The target was a ROK family protein from Bacteroides, and the binder was a 65-residue minibinder.

Target sequence: MKTHLIISIDFKPSRTKMGLVDSHDGTVLETVIFRSEKNNIDKLLSNIEHGMEILNGKSKSFQGLICGIGLVWPADPDGGEMNSGLWNMLDEEMLRNILEKRFSVPCRIEREEKILAAAKIAYGAVGENAGMQGCAALFVPIQ

Starting binder sequence: QEEQFPVSIEQARNVVDFFRGTLPEDQREKVAKIFEKNESKGSGYITKKDVRKIKKILRRVIKSQ

This is the structural model for those sequences.
């Protein structure tokens, strides 16, 4: 009946990608891109909320049901390009709870290494969209 | 290996202020004392130990919601 869709959030140093992903086959149906917020939690959440509004509107065109949010936790919050004081103050549990409360869907967060593995296992995905596809793969049972 | 990148008092306050309305009075006092201690050092940053303390407080409050 309705296609199960996942909102994927892939944080990178300069750009954050949000995707509307078909959970069955990992097809990325729509993408929203914005500058990565590194300093202000309110701006971070406002950007995510804006992307959610866009992707939710698009999900109707695909007759889909948004069933969850998958998120790639920055690969190196302590010393890499994503490193910032904001990301050192947040942890996965805090962000997961905020997103689940705001959007009323399950949220699953994993590190990039596991995300990329999940994308490959679930969908055979290894390209530039593997981060977003791996976020969706978190909601797929492994055979 | 804890955090390699320091957290400024301003950054920590931004996150704490996001949760301020949900913090019980005793937890607000604990956080205020942590900020006062770190401000008196004059570095502009919060120690890694005190960041962990603040995060523990915030996690408990989030769970109790």
């Amino acid at each position: 009946m309705k296609t199960h869709l996942i909102i994927s959030i892939d944080f990178k140093p300069s750009r954050t990608k949000m995707g509307l992903v078909d959970s069955h086959d990992g097809t990325v149906l729509e993408t929203v891109i914005f500058r990565s917020e590194k300093n202000n939690i309110d701006k971070l959440l406002s950007n995510i909320e804006h992307g959610m509004e866009i992707l939710n509107g698009k999900s109707k065109s695909f007759q889909g049901l948004i069933c969850g949010i998958g998120l790639v936790w920055p690969a190196d919050p302590d010393g890499g390009e994503m490193n910032s004081g904001l990301w050192n103050m947040l942890d996965e549990e805090m962000l997961r709870n905020i997103l689940e409360k705001r959007f009323s869907v399950p949220c699953r967060i994993e590190r990039e290494e596991k995300i990329l593995a999940a994308a490959k296992i679930a969908y055979g995905a290894v390209g530039e969209n593997a981060g977003m596809q791996g976020c969706a793969a978190l909601f797929v049972p492994i055979q | 290996q804890e955090e390699q990148f320091p957290v400024s008092i301003e950054q920590a306050r931004n996150v704490v202020d996001f949760f301020r309305g949900t913090l019980p009075e005793d937890q607000r006092e604990k956080v205020a004392k942590i900020f006062e201690k770190n401000e008196s050092k004059g570095s502009g940053y919060i120690t890694k130990k005190d960041v962990r303390k603040i995060k523990k407080i915030l996690r408990r409050v989030i769970k109790s919601q």

Everything that follows, structures and effects on binding alike, was computed from predicted models of the interface; none of it was measured.

## Variant 1: Y45M

The first mutation was Y45M, and predicted affinity stayed about where it was. Y45 sat in the binder's loop before helix 3, and neither the tyrosine nor the methionine held a steady contact with the target. Elsewhere, the binder's V7 picked up packing against the target's N88. Trading one side chain for another away from the interface probably changed little that mattered, and the parent sequence stayed as it was.

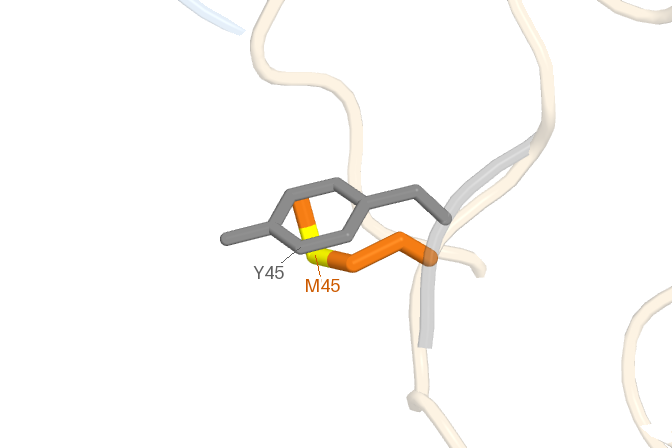
Close-up of Y45M, with the old side chain in gray and the new one in orange; target residues are blue in these views, but none was close enough to be drawn here. Throughout, dashed lines are the polar contacts of just the one model drawn; only those that persist from model to model count as bonds in the text.

## Variant 2: E2S + Q4R

Next came two mutations together near the binder's N-terminus, E2S + Q4R. The predicted effect was close to neutral. Position 2 had no steady target contact before or after. Q4 had none either, but R4 formed a hydrogen bond to the backbone of the target's D78. V7 also gained packing on the target's G85 and N88. The contacts do not explain why these additions brought no predicted gain. Neither mutation was kept.

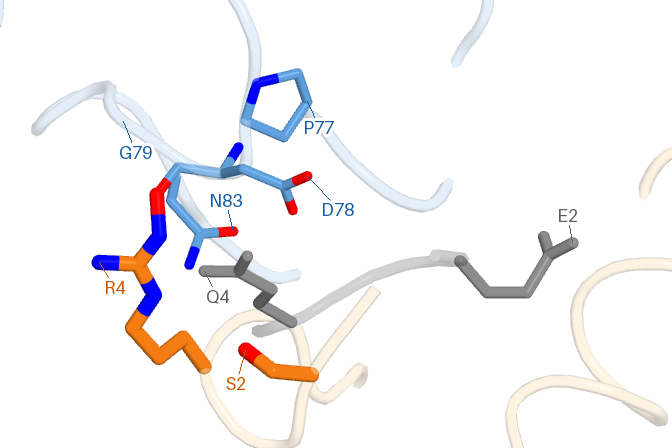
Close-up of E2S and Q4R, with the old binder laid onto the new pose and the target's P77, D78, G79 and N83 drawn.

## Variant 3: S8K

S8K, in the loop just before helix 1, was expected to leave affinity essentially unchanged. Neither S8 nor K8 made a steady contact with the target. Around it there was an exchange: the binder's V7 gained packing on N88, while F5 lost its backbone hydrogen bond to that same target residue. Those two shifts may have roughly cancelled. The original parent sequence carried on.

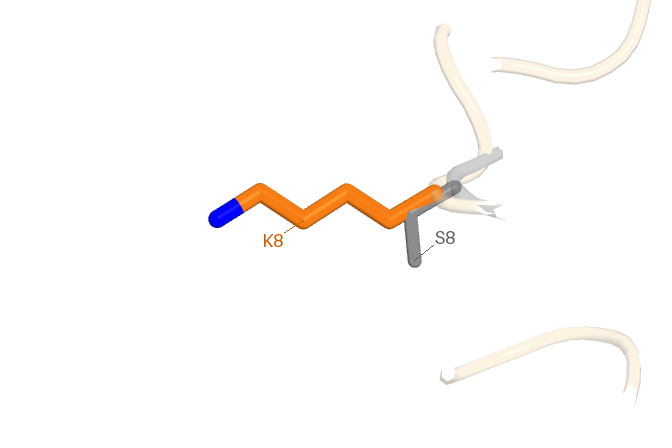
Close-up of S8K, with no target residue close enough to be drawn.

## Variant 4: Q11V

Q11V was predicted to bind much more tightly than the parent sequence. Residue 11 sits on helix 1, where the glutamine had packed only on the target's G85. The valine packed on N39, G85 and L86. A nonpolar side chain probably suits the neighborhood of L86 better than a polar one does.

The improvement came despite some losses: F5 gave up its packing on N83 and its backbone hydrogen bond to N88, and K55 no longer packed on M94. The binder's V51 gained packing on M89. Q11V was carried forward into a new parent sequence.

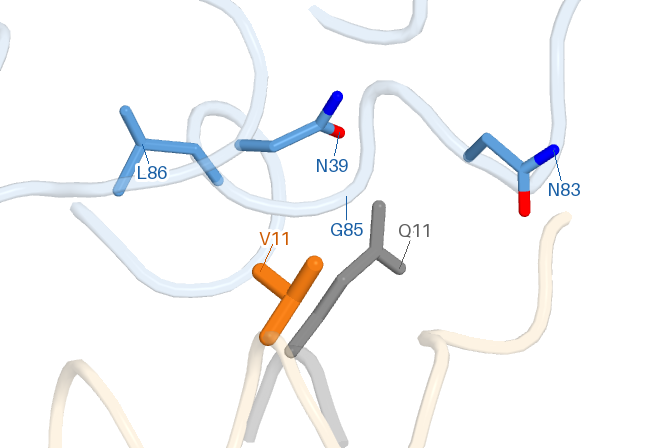
Close-up of Q11V, with the target's N39, N83, G85 and L86 drawn.

## Variant 5: V7F

With V11 in place, V7F made a poorer predicted binder. V7 lies in the N-terminal loop and had packed on the target's M89; F7 packed on N88 instead. Two lysines on helix 3 gained packing, K55 on M94 and K63 on E93, yet the predicted effect was still negative. One plausible reading is that this spot has little room for a side chain bigger than valine. V7 was retained.

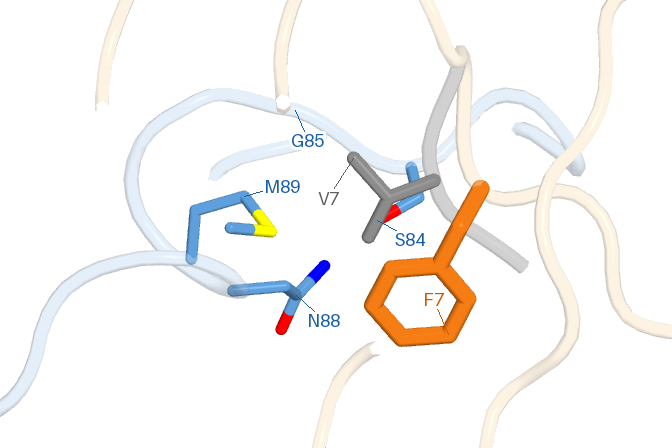
Close-up of V7F, with the target's S84, G85, N88 and M89 drawn.

## Variant 6: R59H

R59H, on helix 3, came out level with its parent in predicted affinity. R59 had formed a salt bridge with the target's D91. H59 gave that up, but made hydrogen bonds to both D91 and E93 and packed on E93. V7 also gained packing on N88. Histidine's polar ring may have made up for the lost salt bridge by engaging both acidic residues. The parent sequence kept its arginine.

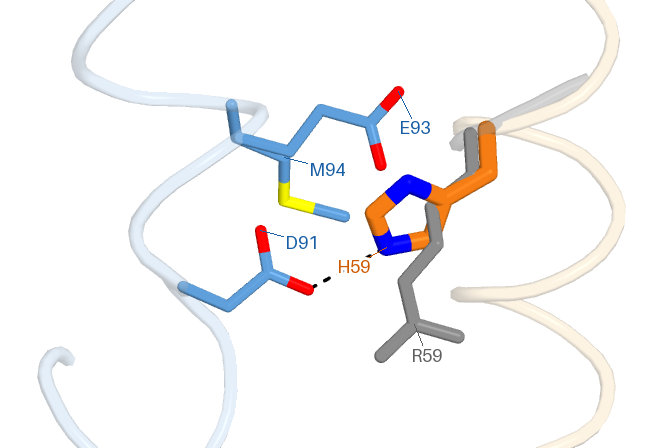
Close-up of R59H, with the target's D91, E93 and M94 drawn.

## Variant 7: V15F + F18W

Two helix 1 mutations were made together here, V15F + F18W, and the pair was predicted to bind more weakly. On paper the contacts grew. V15 had packed on the target's M89 alone, while F15 reached I41, L86, M89, L90 and M94. W18 kept F18's packing on I41, L45 and I98 and added D42.

The cost appeared next door: N14 lost its hydrogen bonds to D42 and to the backbone of I41, and F19 lost its packing on I98. Fitting two larger side chains may have disturbed those neighbors, though the pair cannot say which mutation mattered more. Both were dropped.

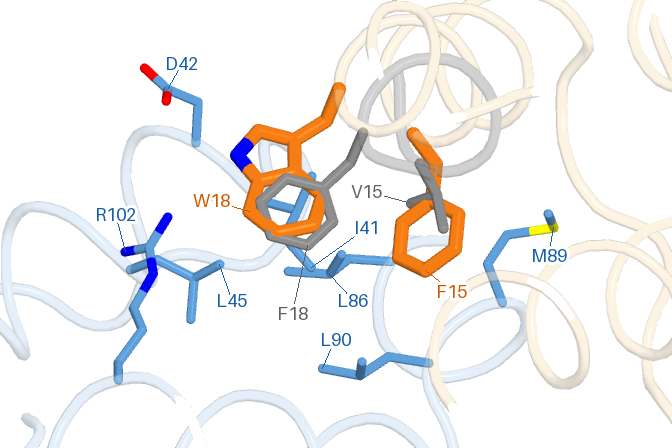
Close-up of V15F and F18W, with the target's I41, D42, L45, L86, M89, L90 and R102 drawn.

## Variant 8: N14S + L58W

N14S on helix 1 was combined with L58W on helix 3, and predicted affinity fell sharply. N14 had packed on the target's N40 and hydrogen-bonded to D42 and to the backbone of I41. S14 was left with only glancing contact with N39, N40 and I41. At position 58, leucine and tryptophan both packed on M94.

The visible damage was therefore at position 14, where the shorter serine probably could not replace what asparagine had done. Still, the mutations came together, so L58W may have contributed. The parent sequence stood.

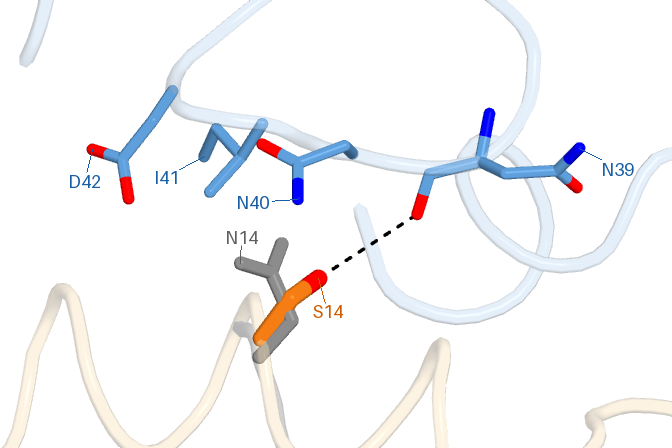
Close-up of N14S, with the target's N39, N40, I41 and D42 drawn.

## Variant 9: V7H

V7H returned to the N-terminal loop, and it was expected to reduce affinity. As with phenylalanine, the new side chain packed on the target's N88 rather than on M89, where V7 had been. The binder's N14 also lost its hydrogen bond to D42. Histidine is both larger and more polar than valine, and either property could have counted against it here. Valine stayed in the parent sequence.

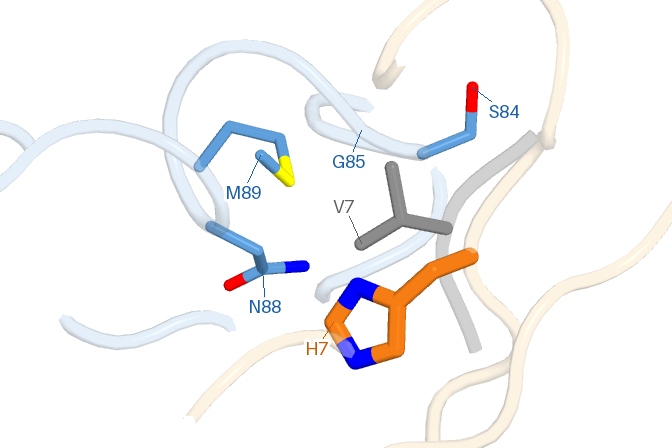
Close-up of V7H, with the target's S84, G85, N88 and M89 drawn.

## Variant 10: F18H

F18H, on helix 1, was a better predicted binder than the parent. F18 had packed on the target's I41, L45 and I98. H18 kept only the I41 packing, but added a hydrogen bond to D42. Other binder residues gained too: F5 and V7 packed on N88, and N14 hydrogen-bonded to N40.

Histidine probably suits this position because it can pack on I41 and still offer a polar group to the acidic D42, which phenylalanine cannot. The parent sequence now carried Q11V and F18H.

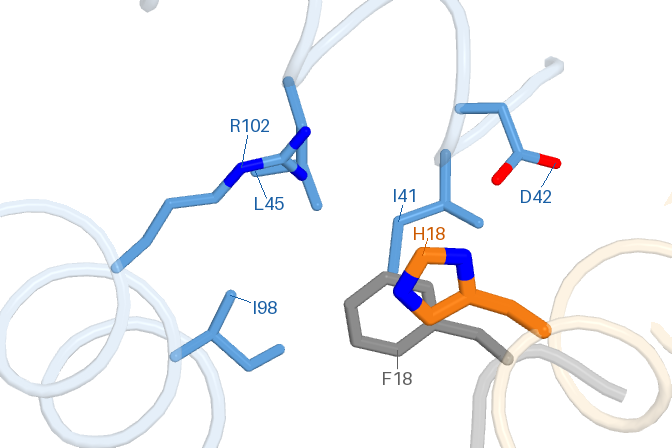
Close-up of F18H, with the target's I41, D42, L45, I98 and R102 drawn.

## Variant 11: K55R

K55R kept the positive charge on helix 3, yet the predicted effect was negative. K55 had packed on the target's M89 and hydrogen-bonded to the backbone of N88 and L90. R55 kept the bond to N88, lost the one to L90, and spread its packing over M89, D91 and M94. Nearby, K63 lost its salt bridge with E93. The bulkier arginine head group may not have matched the lysine's polar contacts. K55 was kept.

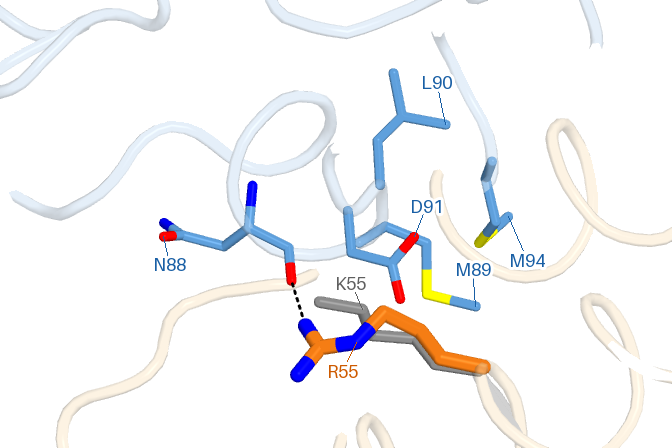
Close-up of K55R, with the target's N88, M89, L90, D91 and M94 drawn.

## Variant 12: P6K

P6K, in the N-terminal loop, left predicted affinity nearly unchanged. P6 had only grazed the target's M82, N83, S84 and N88. K6 packed on M82 and made a backbone hydrogen bond to N88. Against that, the binder's I62 lost its backbone hydrogen bond to K101, so local gains may have been balanced by a loss at the other end of the interface. The proline remained.

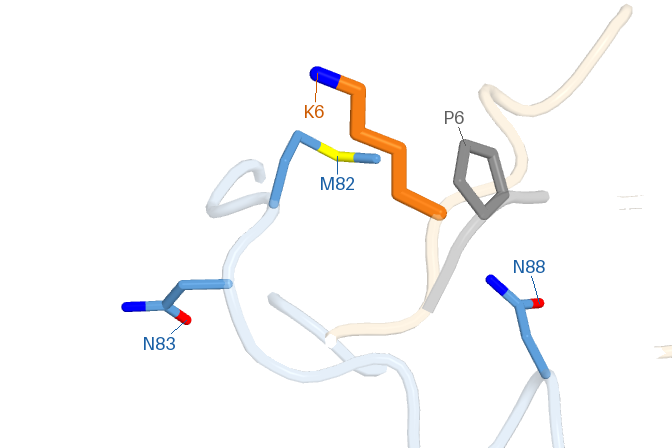
Close-up of P6K, with the target's M82, N83 and N88 drawn.

## Variant 13: V7I

V7I was the gentlest change yet at position 7, and it too was predicted to bind more weakly. I7 kept V7's packing on the target's N88 and M89 and even added G85. Elsewhere, V11 lost its packing on L86 and I62 its backbone hydrogen bond to K101. Since isoleucine is just as nonpolar as valine, its extra size is the likelier problem. V7 stayed in place.

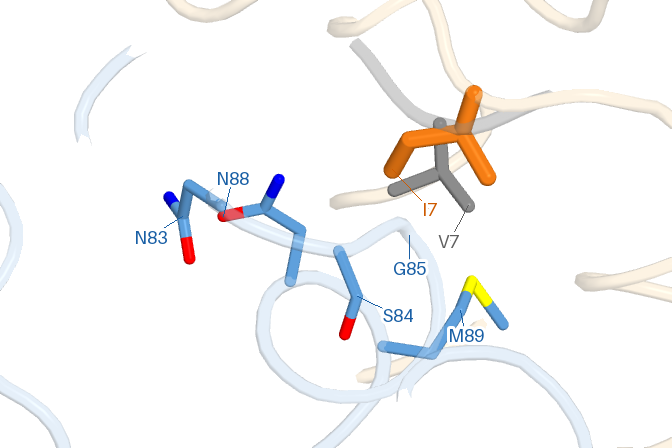
Close-up of V7I, with the target's N83, S84, G85, N88 and M89 drawn.

## Variant 14: E2Q

E2Q, near the N-terminus, had no appreciable predicted effect. It removed a negative charge, but neither E2 nor Q2 held a steady contact with the target, and no contacts changed elsewhere. With the side chain away from the interface, its charge probably mattered little. The parent sequence was unchanged.

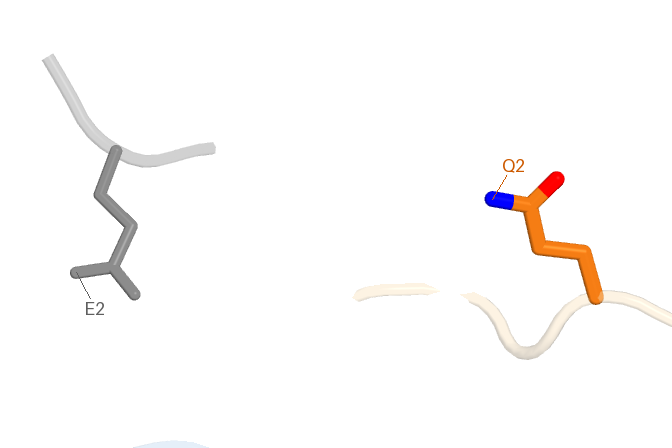
Close-up of E2Q, with the old binder laid onto the new pose and no target residue close enough to be drawn.

## Variant 15: S8K + Q65L

S8K now appeared alongside Q65L, at the binder's C-terminus, and together they were expected to enhance affinity. K8 formed a backbone-to-backbone hydrogen bond with the target's S84, where S8 had made no steady contact. Q65 had packed on K101; L65 made a backbone hydrogen bond to it instead.

The N-terminal loop gained as well. Q4 hydrogen-bonded to the backbone of N88, while F5 packed on N83 and made a backbone hydrogen bond to N88. I62 lost its packing on N97 and its backbone bond to K101. The added hydrogen bonds may account for the gain, but the pair does not show how to divide the credit. Both mutations joined Q11V and F18H in the parent sequence.

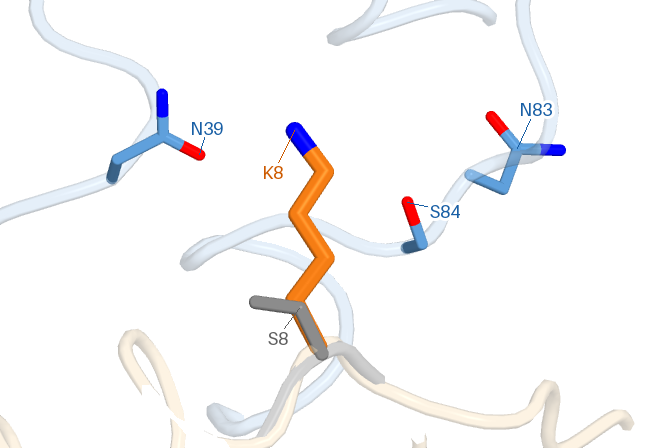
Close-up of S8K, with the target's N39, N83 and S84 drawn.

## Variant 16: K33R

K33R, on helix 2, was predicted to bind about as tightly as its parent. Neither K33 nor R33 made a steady target contact, and the positive charge was preserved. On helix 3, R59 gained packing on the target's D91 and I62 on N97, without a predicted benefit. A like-for-like charge away from the interface would be expected to do little. K33 stayed.

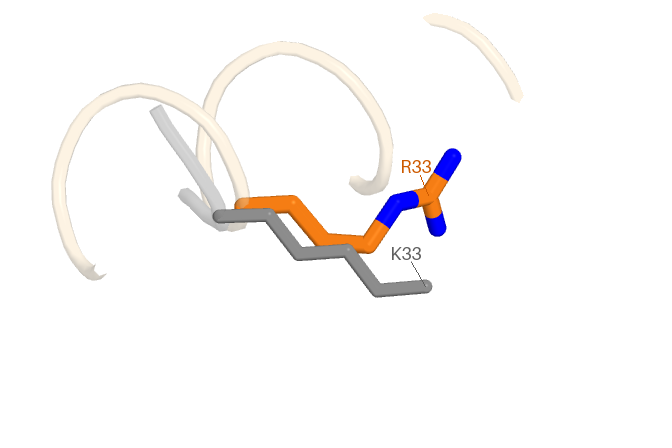
Close-up of K33R, with no target residue close enough to be drawn.

## Variant 17: K55R

K55R was tried again, now in the updated parent sequence, and predicted affinity fell once more. K55 had packed on the target's M89 and L90 and hydrogen-bonded to the backbone of L90. R55 bonded to the backbone of N88 and M89 and packed on M89 and M94. The hydrogen bond to L90 was lost, as it had been the first time.

Other binder contacts went too: Q4's and F5's hydrogen bonds to N88, and A12's packing on M89. V51 gained packing on M89 and I62 on N97. Lysine's slimmer end may simply suit the L90 backbone better. It was kept.

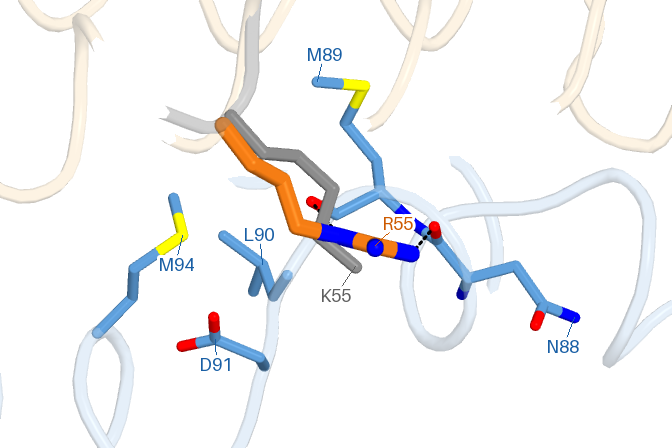
Close-up of K55R, with the target's N88, M89, L90, D91 and M94 drawn.

## Variant 18: Y45M

Y45M also came back in the new background, and again there was no clear predicted change. This time Y45 did pack on the target's S84, while M45 made only marginal contact with it. Losing that packing cost little, perhaps because a single small serine offers a side chain not much to hold. The parent sequence kept Y45.

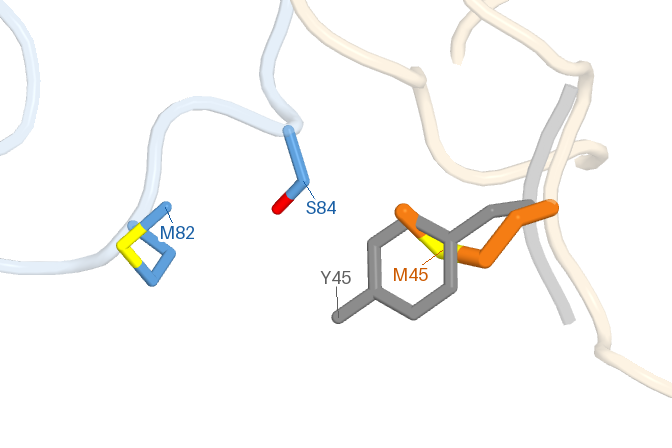
Close-up of Y45M, with the target's M82 and S84 drawn.

## The overall best

The best predicted binder was the parent sequence carrying Q11V, F18H, S8K and Q65L, expected to bind much more tightly than the starting design.

Final binder sequence: QEEQFPVKIEVARNVVDHFRGTLPEDQREKVAKIFEKNESKGSGYITKKDVRKIKKILRRVIKSL

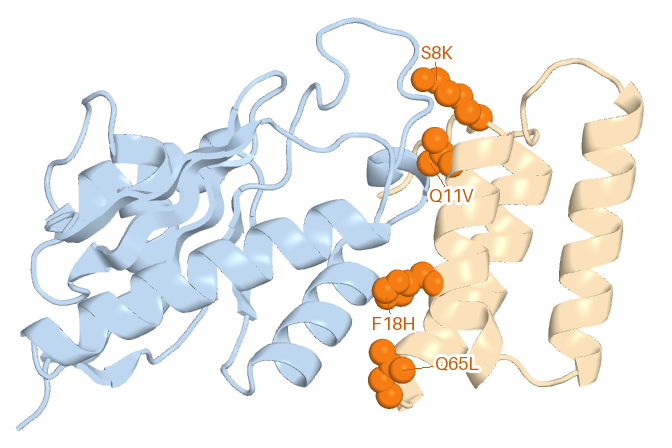
The whole final complex, with the target in pale blue, the binder in pale orange, and the side chains that differ from the start as orange spheres.

## What this target wants from a binder

The predictions favor a helix 1 that mixes nonpolar and polar side chains, each in its place. Position 11 favors valine over glutamine, beside the target's G85 and L86. Position 18 favors histidine over phenylalanine, packing on I41 and hydrogen-bonding to D42. Between them, asparagine at 14 looks worth keeping for its hydrogen bonds around N40, I41 and D42, although serine was tested there only alongside L58W.

In the N-terminal loop, position 7 favors valine: phenylalanine, histidine and isoleucine were all predicted to weaken binding. On helix 3, position 55 favors lysine, with arginine poorer in both backgrounds. Position 59 accepted arginine or histidine, both able to engage the target's acidic D91. L58 and I62 supply nonpolar packing on M94, but neither was tested alone.

K8 and L65 are favored as a pair. S8K alone made little predicted difference in the starting background, and Q65L was never isolated. Positions 2, 6, 33 and 45 tolerated the changes tried, as did position 4 when changed with position 2.

What to avoid is extra bulk at position 7, and, more tentatively, large aromatics at 15 and 18 together. More contacts did not guarantee a better predicted binder: V7I and V15F + F18W both added packing at the mutated positions and still lost ground.